User: The target is a sensory transduction regulator from Oscillospiraceae.

Target sequence: MLSSTRQFTDAMDNKGIKYEYKGTTDSGKDVVVLRYTCENISTLTLQFFFDEDCKSVAIRMFDLVKFPESKLPTMLAAINQQNARFRFVKFVIDTNDHTVQAEADVAFRSHDVGDICLEYVSRCINICDDAYPELMKALWG

Starting nanobody, numbered sequentially along the chain: QVQLVESGGGLVQVGGSLRLSCVVSGSIDSINVMGWYRQAPGKRREMVADIYSDDSTDYAGSVKGRFTISRDNAKKTSYLQMNNVKPEDTGVYYCRLLMLTPYWGQGTQVTVSS

Co-folded model of the target and the binder:
Amino acid sequence: MLSSTRQFTDAMDNKGIKYEYKGTTDSGKDVVVLRYTCENISTLTLQFFFDEDCKSVAIRMFDLVKFPESKLPTMLAAINQQNARFRFVKFVIDTNDHTVQAEADVAFRSHDVGDICLEYVSRCINICDDAYPELMKALWG
Amino acid sequence: QVQLVESGGGLVQVGGSLRLSCVVSGSIDSINVMGWYRQAPGKRREMVADIYSDDSTDYAGSVKGRFTISRDNAKKTSYLQMNNVKPEDTGVYYCRLLMLTPYWGQGTQVTVSS
Repeated sequence: MLSSTRQFTDAMDNKGIKYEYKGTTDSGKDVVVLRYTCENISTLTLQFFFDEDCKSVAIRMFDLVKFPESKLPTMLAAINQQNARFRFVKFVIDTNDHTVQAEADVAFRSHDVGDICLEYVSRCINICDDAYPELMKALWG
Repeated sequence: QVQLVESGGGLVQVGGSLRLSCVVSGSIDSINVMGWYRQAPGKRREMVADIYSDDSTDYAGSVKGRFTISRDNAKKTSYLQMNNVKPEDTGVYYCRLLMLTPYWGQGTQVTVSS
């Protein structure tokens, strides 16, 4: 377990937050997964990919919305509107599987990795759940 | 255990100002998001403003530049300063505290009269 990953898991343990440590990827990144029931999203999965150098983390929320290929132009416009609305967390379309995902990338400059990551848990939940109704409205009308 | 009480709602003239307050009773985690949401008749509840633990803020586009969220951690209170109000700002305003789960106030009515 990388030192940055341990700072996050220690912070979550101290607050009684449930998570799963998934181990290390082929590229040497540590993976931590959290799941939340939100107001609009029934299950939001947050995946934290800690870089081997302990200087940054990639946060990913995959598969927020799945849509048919014919809706691609509509959904591109929809995520652009949400990206103009919110700071810190951005929406991206995976054109291979026609899904909307959310992304955040955080750089660390100090020993407070745990607090920064907990703050981003809140930002990711809040922004994804606030955007979700607008994304679904664009999809289904 | 955790309870949120809004105050400061009421009738306000178009172009006027109003300040909403939300007092939290109970324990607040150091990592939290305080926010204000609103619901107009026949519409879903929508985000108005959020303030994060580092005092950074997000706003709905329709209120940006007119509304300001702030908070006083010593008083466990968040504030929504509503300036230059418009008829579309009419609705029930709810405060929210997010500490991994959301806590909601019961709402306070704001009515913008022409």

Expert: All structures and effects on binding here come from computational predictions of the complex, not from measurements.

User: What do I31Y and V33I in CDR1 and M99L in CDR3 do?

Expert: Together they are predicted to stabilize the complex greatly, and this becomes the current lead. Y31 keeps the old contact with target L118 and adds E119. I33 rests against target S122 and N126, which valine only grazed, while L99 just brushes S122. The larger CDR1 side chains probably fill space along this helix, but CDR2 contacts also rearrange, so no single mutation can take the credit.

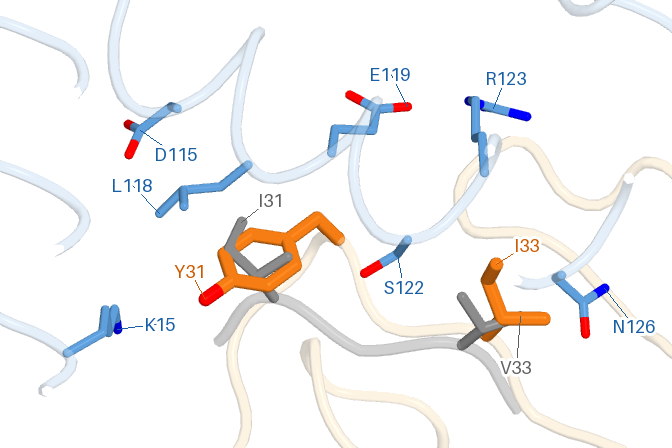
I31Y and V33I near target L118, E119, S122 and N126, with old side chains gray, new ones orange and target residues blue. Throughout, dashed lines are the polar contacts of just the one model drawn; only those that persist from model to model count as bonds in the text.

User: How about D29N in CDR1 with L98H in CDR3?

Expert: The pair is predicted to destabilize the complex severely, and no reliable binding mode emerges. In the lead, D29 forms a salt bridge with target K15, and L98 lies against target S122, I125 and N126. Asparagine removes the charge and histidine puts a polar ring in a leucine's place; either could be responsible.

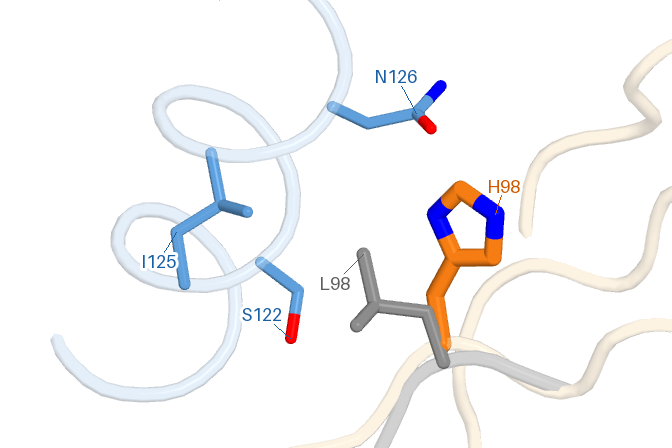
L98H laid onto the earlier design's pose, beside target S122, I125 and N126.

User: What happens with S53K in CDR2 and L100M in CDR3?

Expert: Strong destabilization is predicted, with the nanobody's placement left uncertain. S53 had hydrogen-bonded to target E119, and L100 sat among target I17, L118 and V121. Lysine may be too long for the serine's site despite its complementary charge, or flexible methionine may fit the hydrophobic patch poorly.

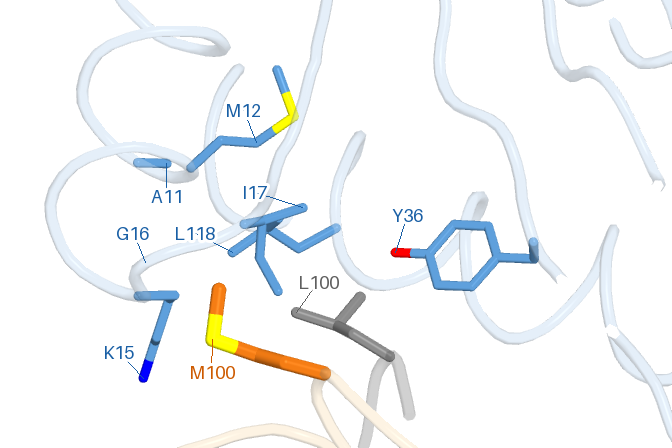
L100M laid onto the earlier design's pose, near target I17, Y36 and L118.

User: And L100V alone?

Expert: This mutation is predicted to stabilize the complex, so it joins the current lead. Valine keeps the contacts with target I17, L118 and V121 and the backbone hydrogen bond to S122, and adds target Y36. Framework Y37 also meets target E39. A shorter, branched side chain plausibly lets the loop settle more snugly into the patch.

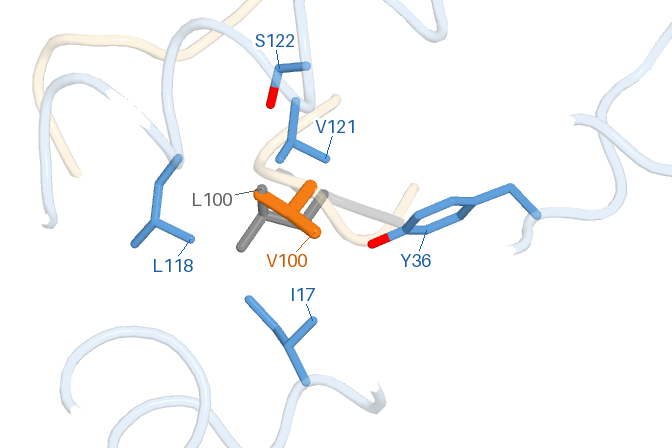
L100V among target I17, Y36, L118, V121 and S122.

User: What about D50N in CDR2 with R96Y in CDR3?

Expert: They are predicted to destabilize the complex sharply. Binder D50 and R96 both hydrogen-bonded to target N126. N50 bonds to target D130 instead, and Y96 scarcely reaches N126. Removing the like charge beside D130 looks attractive, but losing both bonds to N126 may cost more.

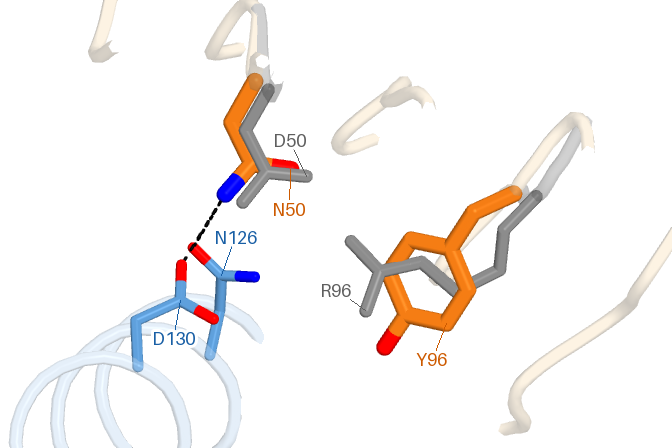
D50N and R96Y beside target N126 and D130.

User: How does Y31G in CDR1 fare with D58R in CDR2?

Expert: The predictions show a heavily destabilized complex with no dependable arrangement. Glycine strips away the ring that covered target L118 and E119. D58 had a salt bridge with target R85, so arginine there would face another positive charge, even though it removes a like charge near target D130. Both changes could plausibly hurt.

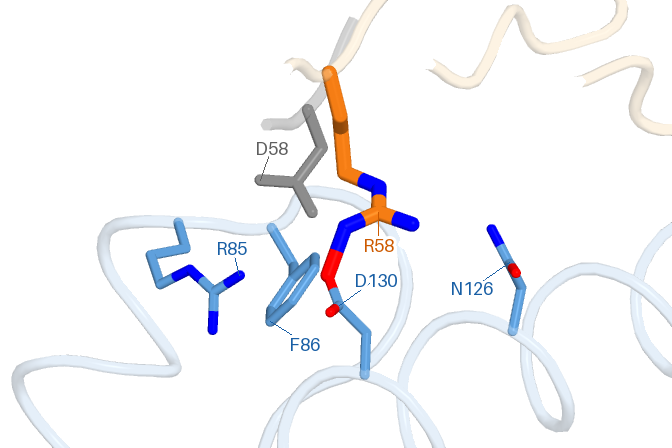
D58R near target R85, F86, N126 and D130.

User: What if D50N is paired with Y59K, also in CDR2?

Expert: A large destabilization is predicted here too. N50 again trades target N126 for D130, while position 59 only skims target R85 with either side chain. The shared result casts suspicion on D50N, although it is not isolated, and a lysine near R85 could also be unfavorable.

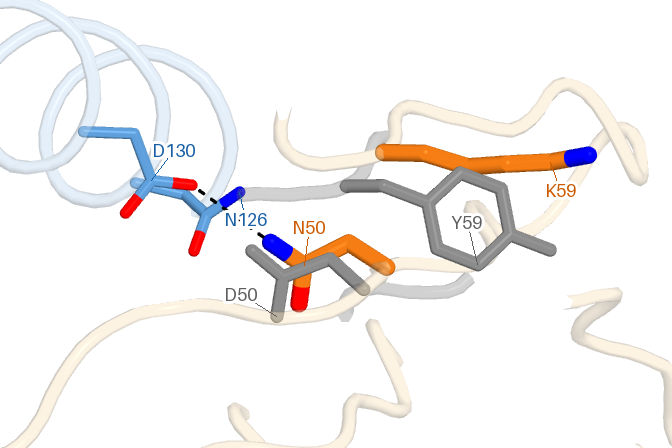
D50N and Y59K, shown with target N126 and D130.

User: What do Y31I, V100L and the CDR2 mutation S56D do together?

Expert: They are predicted to destabilize the complex markedly. D56 gains a salt bridge with target R87, where serine had no lasting contact. However, I31 exchanges target L118 for D115, and L100 loses target Y36 and the backbone bond to S122. Undoing two earlier mutations seems to outweigh the new charge pair.

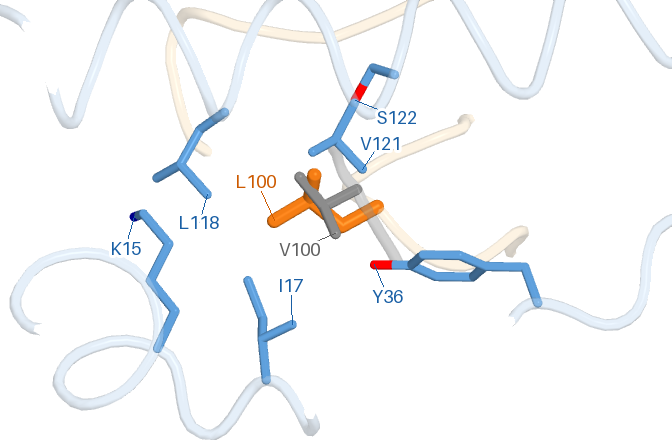
V100L among target I17, Y36, L118, V121 and S122.

User: What about Y52L by itself, in CDR2?

Expert: That one mutation is predicted to destabilize the complex drastically, leaving no trustworthy pose. Y52 hydrogen-bonds to target N126 and leans against I127. Leucine has neither the hydroxyl nor the ring's reach, which suggests that hydrophobicity alone is not enough here.

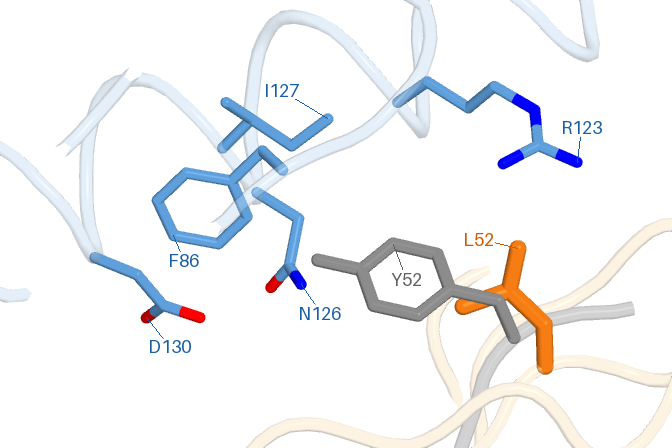
Y52L laid onto the earlier design's pose, near target R123, N126 and I127.

User: And Y31F with L98R and L99W?

Expert: The complex is predicted to be much less stable. Yet F31 adds target K15 and D115, R98 forms a salt bridge with target D129, and W99 spreads over target I17, L118, V121 and S122. Meanwhile, framework Y37 and R45 lose target E39, and M47 loses target D130. The bulkier CDR3 may displace the framework, though the contacts do not clearly explain so large a drop.

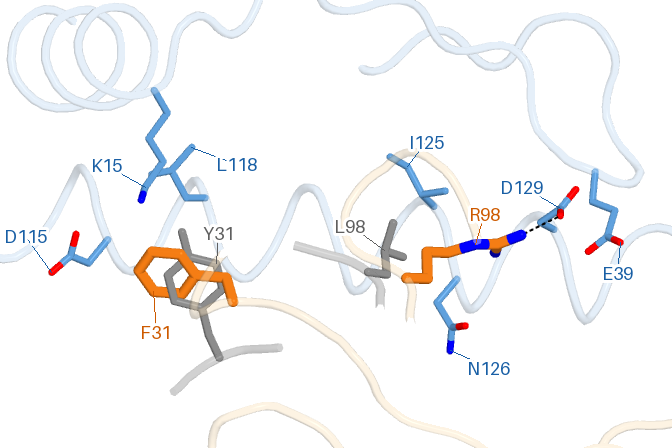
Y31F and L98R with target K15, D115, L118, I125, N126 and D129.

User: How about Y31I, I33L and V100L?

Expert: This combination is predicted to destabilize the complex greatly, and its docking is uncertain. It removes the ring from target L118 and E119, reshapes the side chain against target S122 and N126, and restores the less favored leucine at position 100. All three remain hydrophobic, so shape probably matters, but their effects cannot be separated.

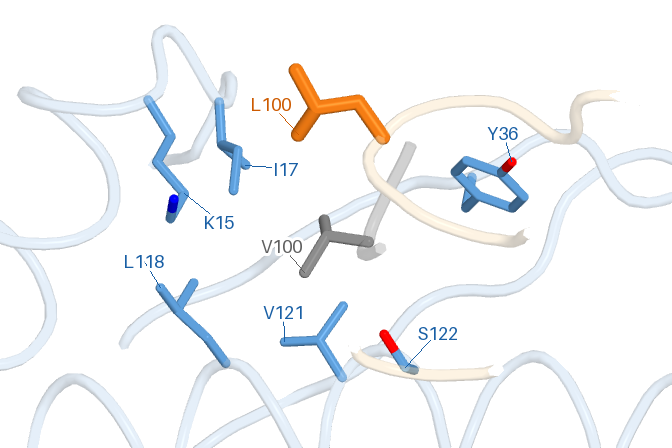
V100L with target I17, Y36, L118, V121 and S122.

User: What comes of D55G in CDR2 with L99M?

Expert: The pair is predicted to stabilize the complex, and both mutations enter the current lead. Position 55 has no persistent target contact before or after, and position 99 still only brushes target S122. Binder Y31, however, moves from target L118 to S122 and R123, hydrogen-bonding to R123, while S53 loses its bond to that arginine. The benefit may be indirect, perhaps through glycine easing the CDR2 turn; the mutated residues' own contacts do not explain it.

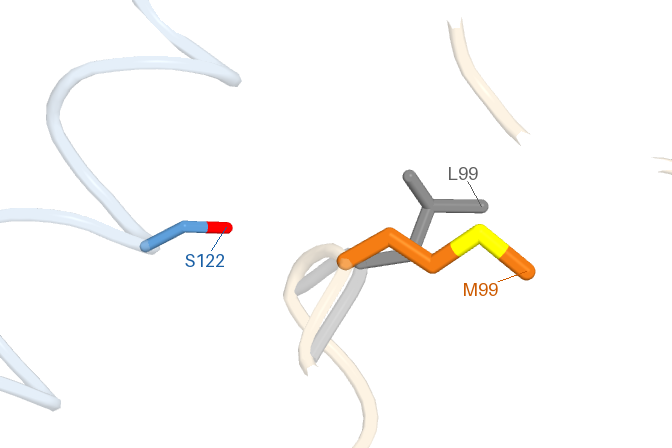
L99M beside target S122.

User: What does Y31I do on its own?

Expert: It is predicted to destabilize the complex substantially. Isoleucine keeps target E119 but loses S122 and R123, including the hydrogen bond. The pose shifts, and binder D54 loses its salt bridge with target R87. This isolates the tyrosine's value in this lead: its ring and hydroxyl appear to help position the nanobody.

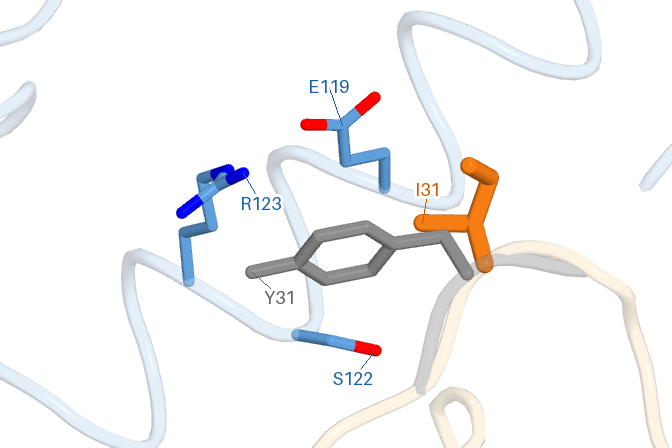
Y31I beside target E119, S122 and R123.

User: And Y31P with Y52L?

Expert: Severe destabilization is the prediction, with no convincing pose. The binder gives up the tyrosines that hydrogen-bond to target R123 and N126, and proline may also distort CDR1. Y52L was already strongly unfavorable alone, so proline's share is unknown.

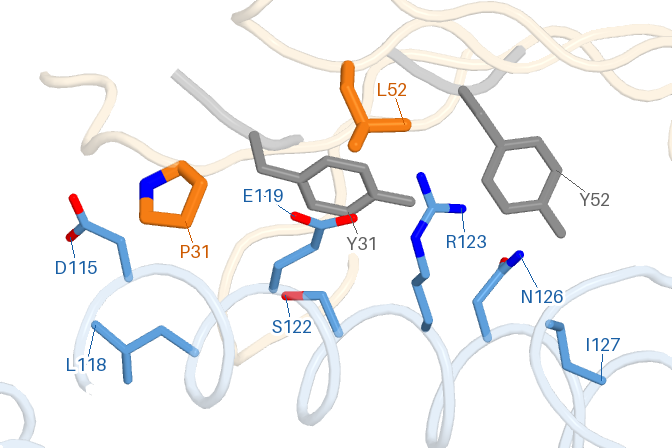
Y31P and Y52L near target E119, S122, R123, N126 and I127.

User: What about D50R, Y52D and L98I?

Expert: These are predicted to destabilize the complex profoundly, and the binding mode is unresolved. All three original residues contact target N126, D50 and Y52 through hydrogen bonds. Arginine could in principle pair with target D130, but it may crowd the site, while D52 removes the ring and brings another negative charge nearby.

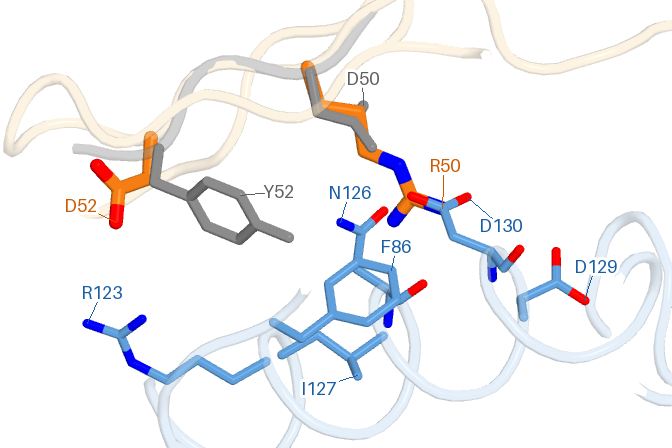
D50R and Y52D laid onto the earlier design's pose, near target R123, N126, I127 and D130.

User: How do D29I and the CDR3 mutations R96N and P102A fare?

Expert: They are predicted to destabilize the complex considerably, and the nanobody adopts a different pose. Position 29 swaps its salt bridge with target K15 for a backbone-to-backbone hydrogen bond with target E39. N96 no longer holds target N126, and A102 loses the proline's contact with target Y36. Removing these separate anchors together probably allows the reorientation.

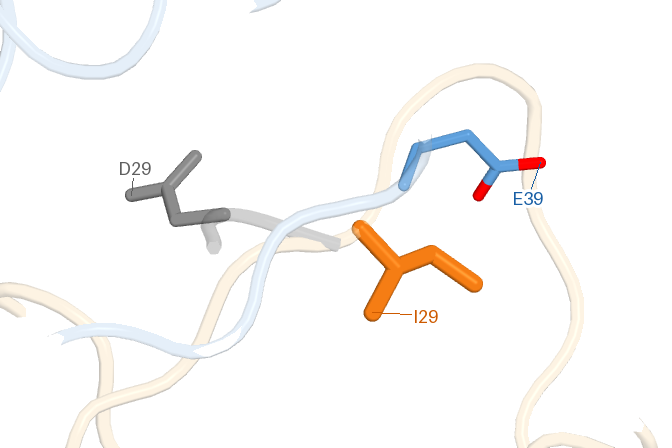
D29I near target E39, with the old binder laid onto the new pose.

User: Which design comes out best overall?

Expert: The lead from trial 12, which carries I31Y, V33I, D55G and L100V, with position 99 back to methionine. Its modelled interface is confident, and it is predicted to form a far more stable complex than the starting nanobody.

Its sequence is: QVQLVESGGGLVQVGGSLRLSCVVSGSIDSYNIMGWYRQAPGKRREMVADIYSDGSTDYAGSVKGRFTISRDNAKKTSYLQMNNVKPEDTGVYYCRLLMVTPYWGQGTQVTVSS

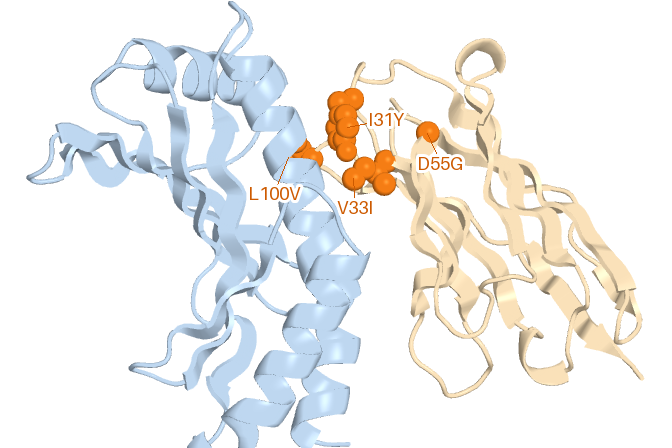
The whole final complex, with the target pale blue, the binder pale orange and side chains that differ from the start as orange spheres.

User: So what does this target want from a binder?

Expert: The predictions favor close coverage of the target helix running through L118 to D130. Single mutations give the clearest evidence: tyrosine at binder position 31 against target E119, S122 and R123, tyrosine at 52 bonding to target N126, and compact valine at 100 against target I17, L118 and V121.

With less direct support, they favor aliphatic I33 and L98 beside target S122, and D50 and R96 as further hydrogen-bond partners for target N126. Around this core, the best design pairs binder D29, D54 and D58 with target K15, R87 and R85 respectively, and framework R45 with target E39.

The predictions argue against replacing either tyrosine with an aliphatic residue, lengthening position 100, or disturbing the bonds to N126, even to relieve the like charge near D130. Added bulk or a new salt bridge is not expected to help when established contacts are lost in exchange.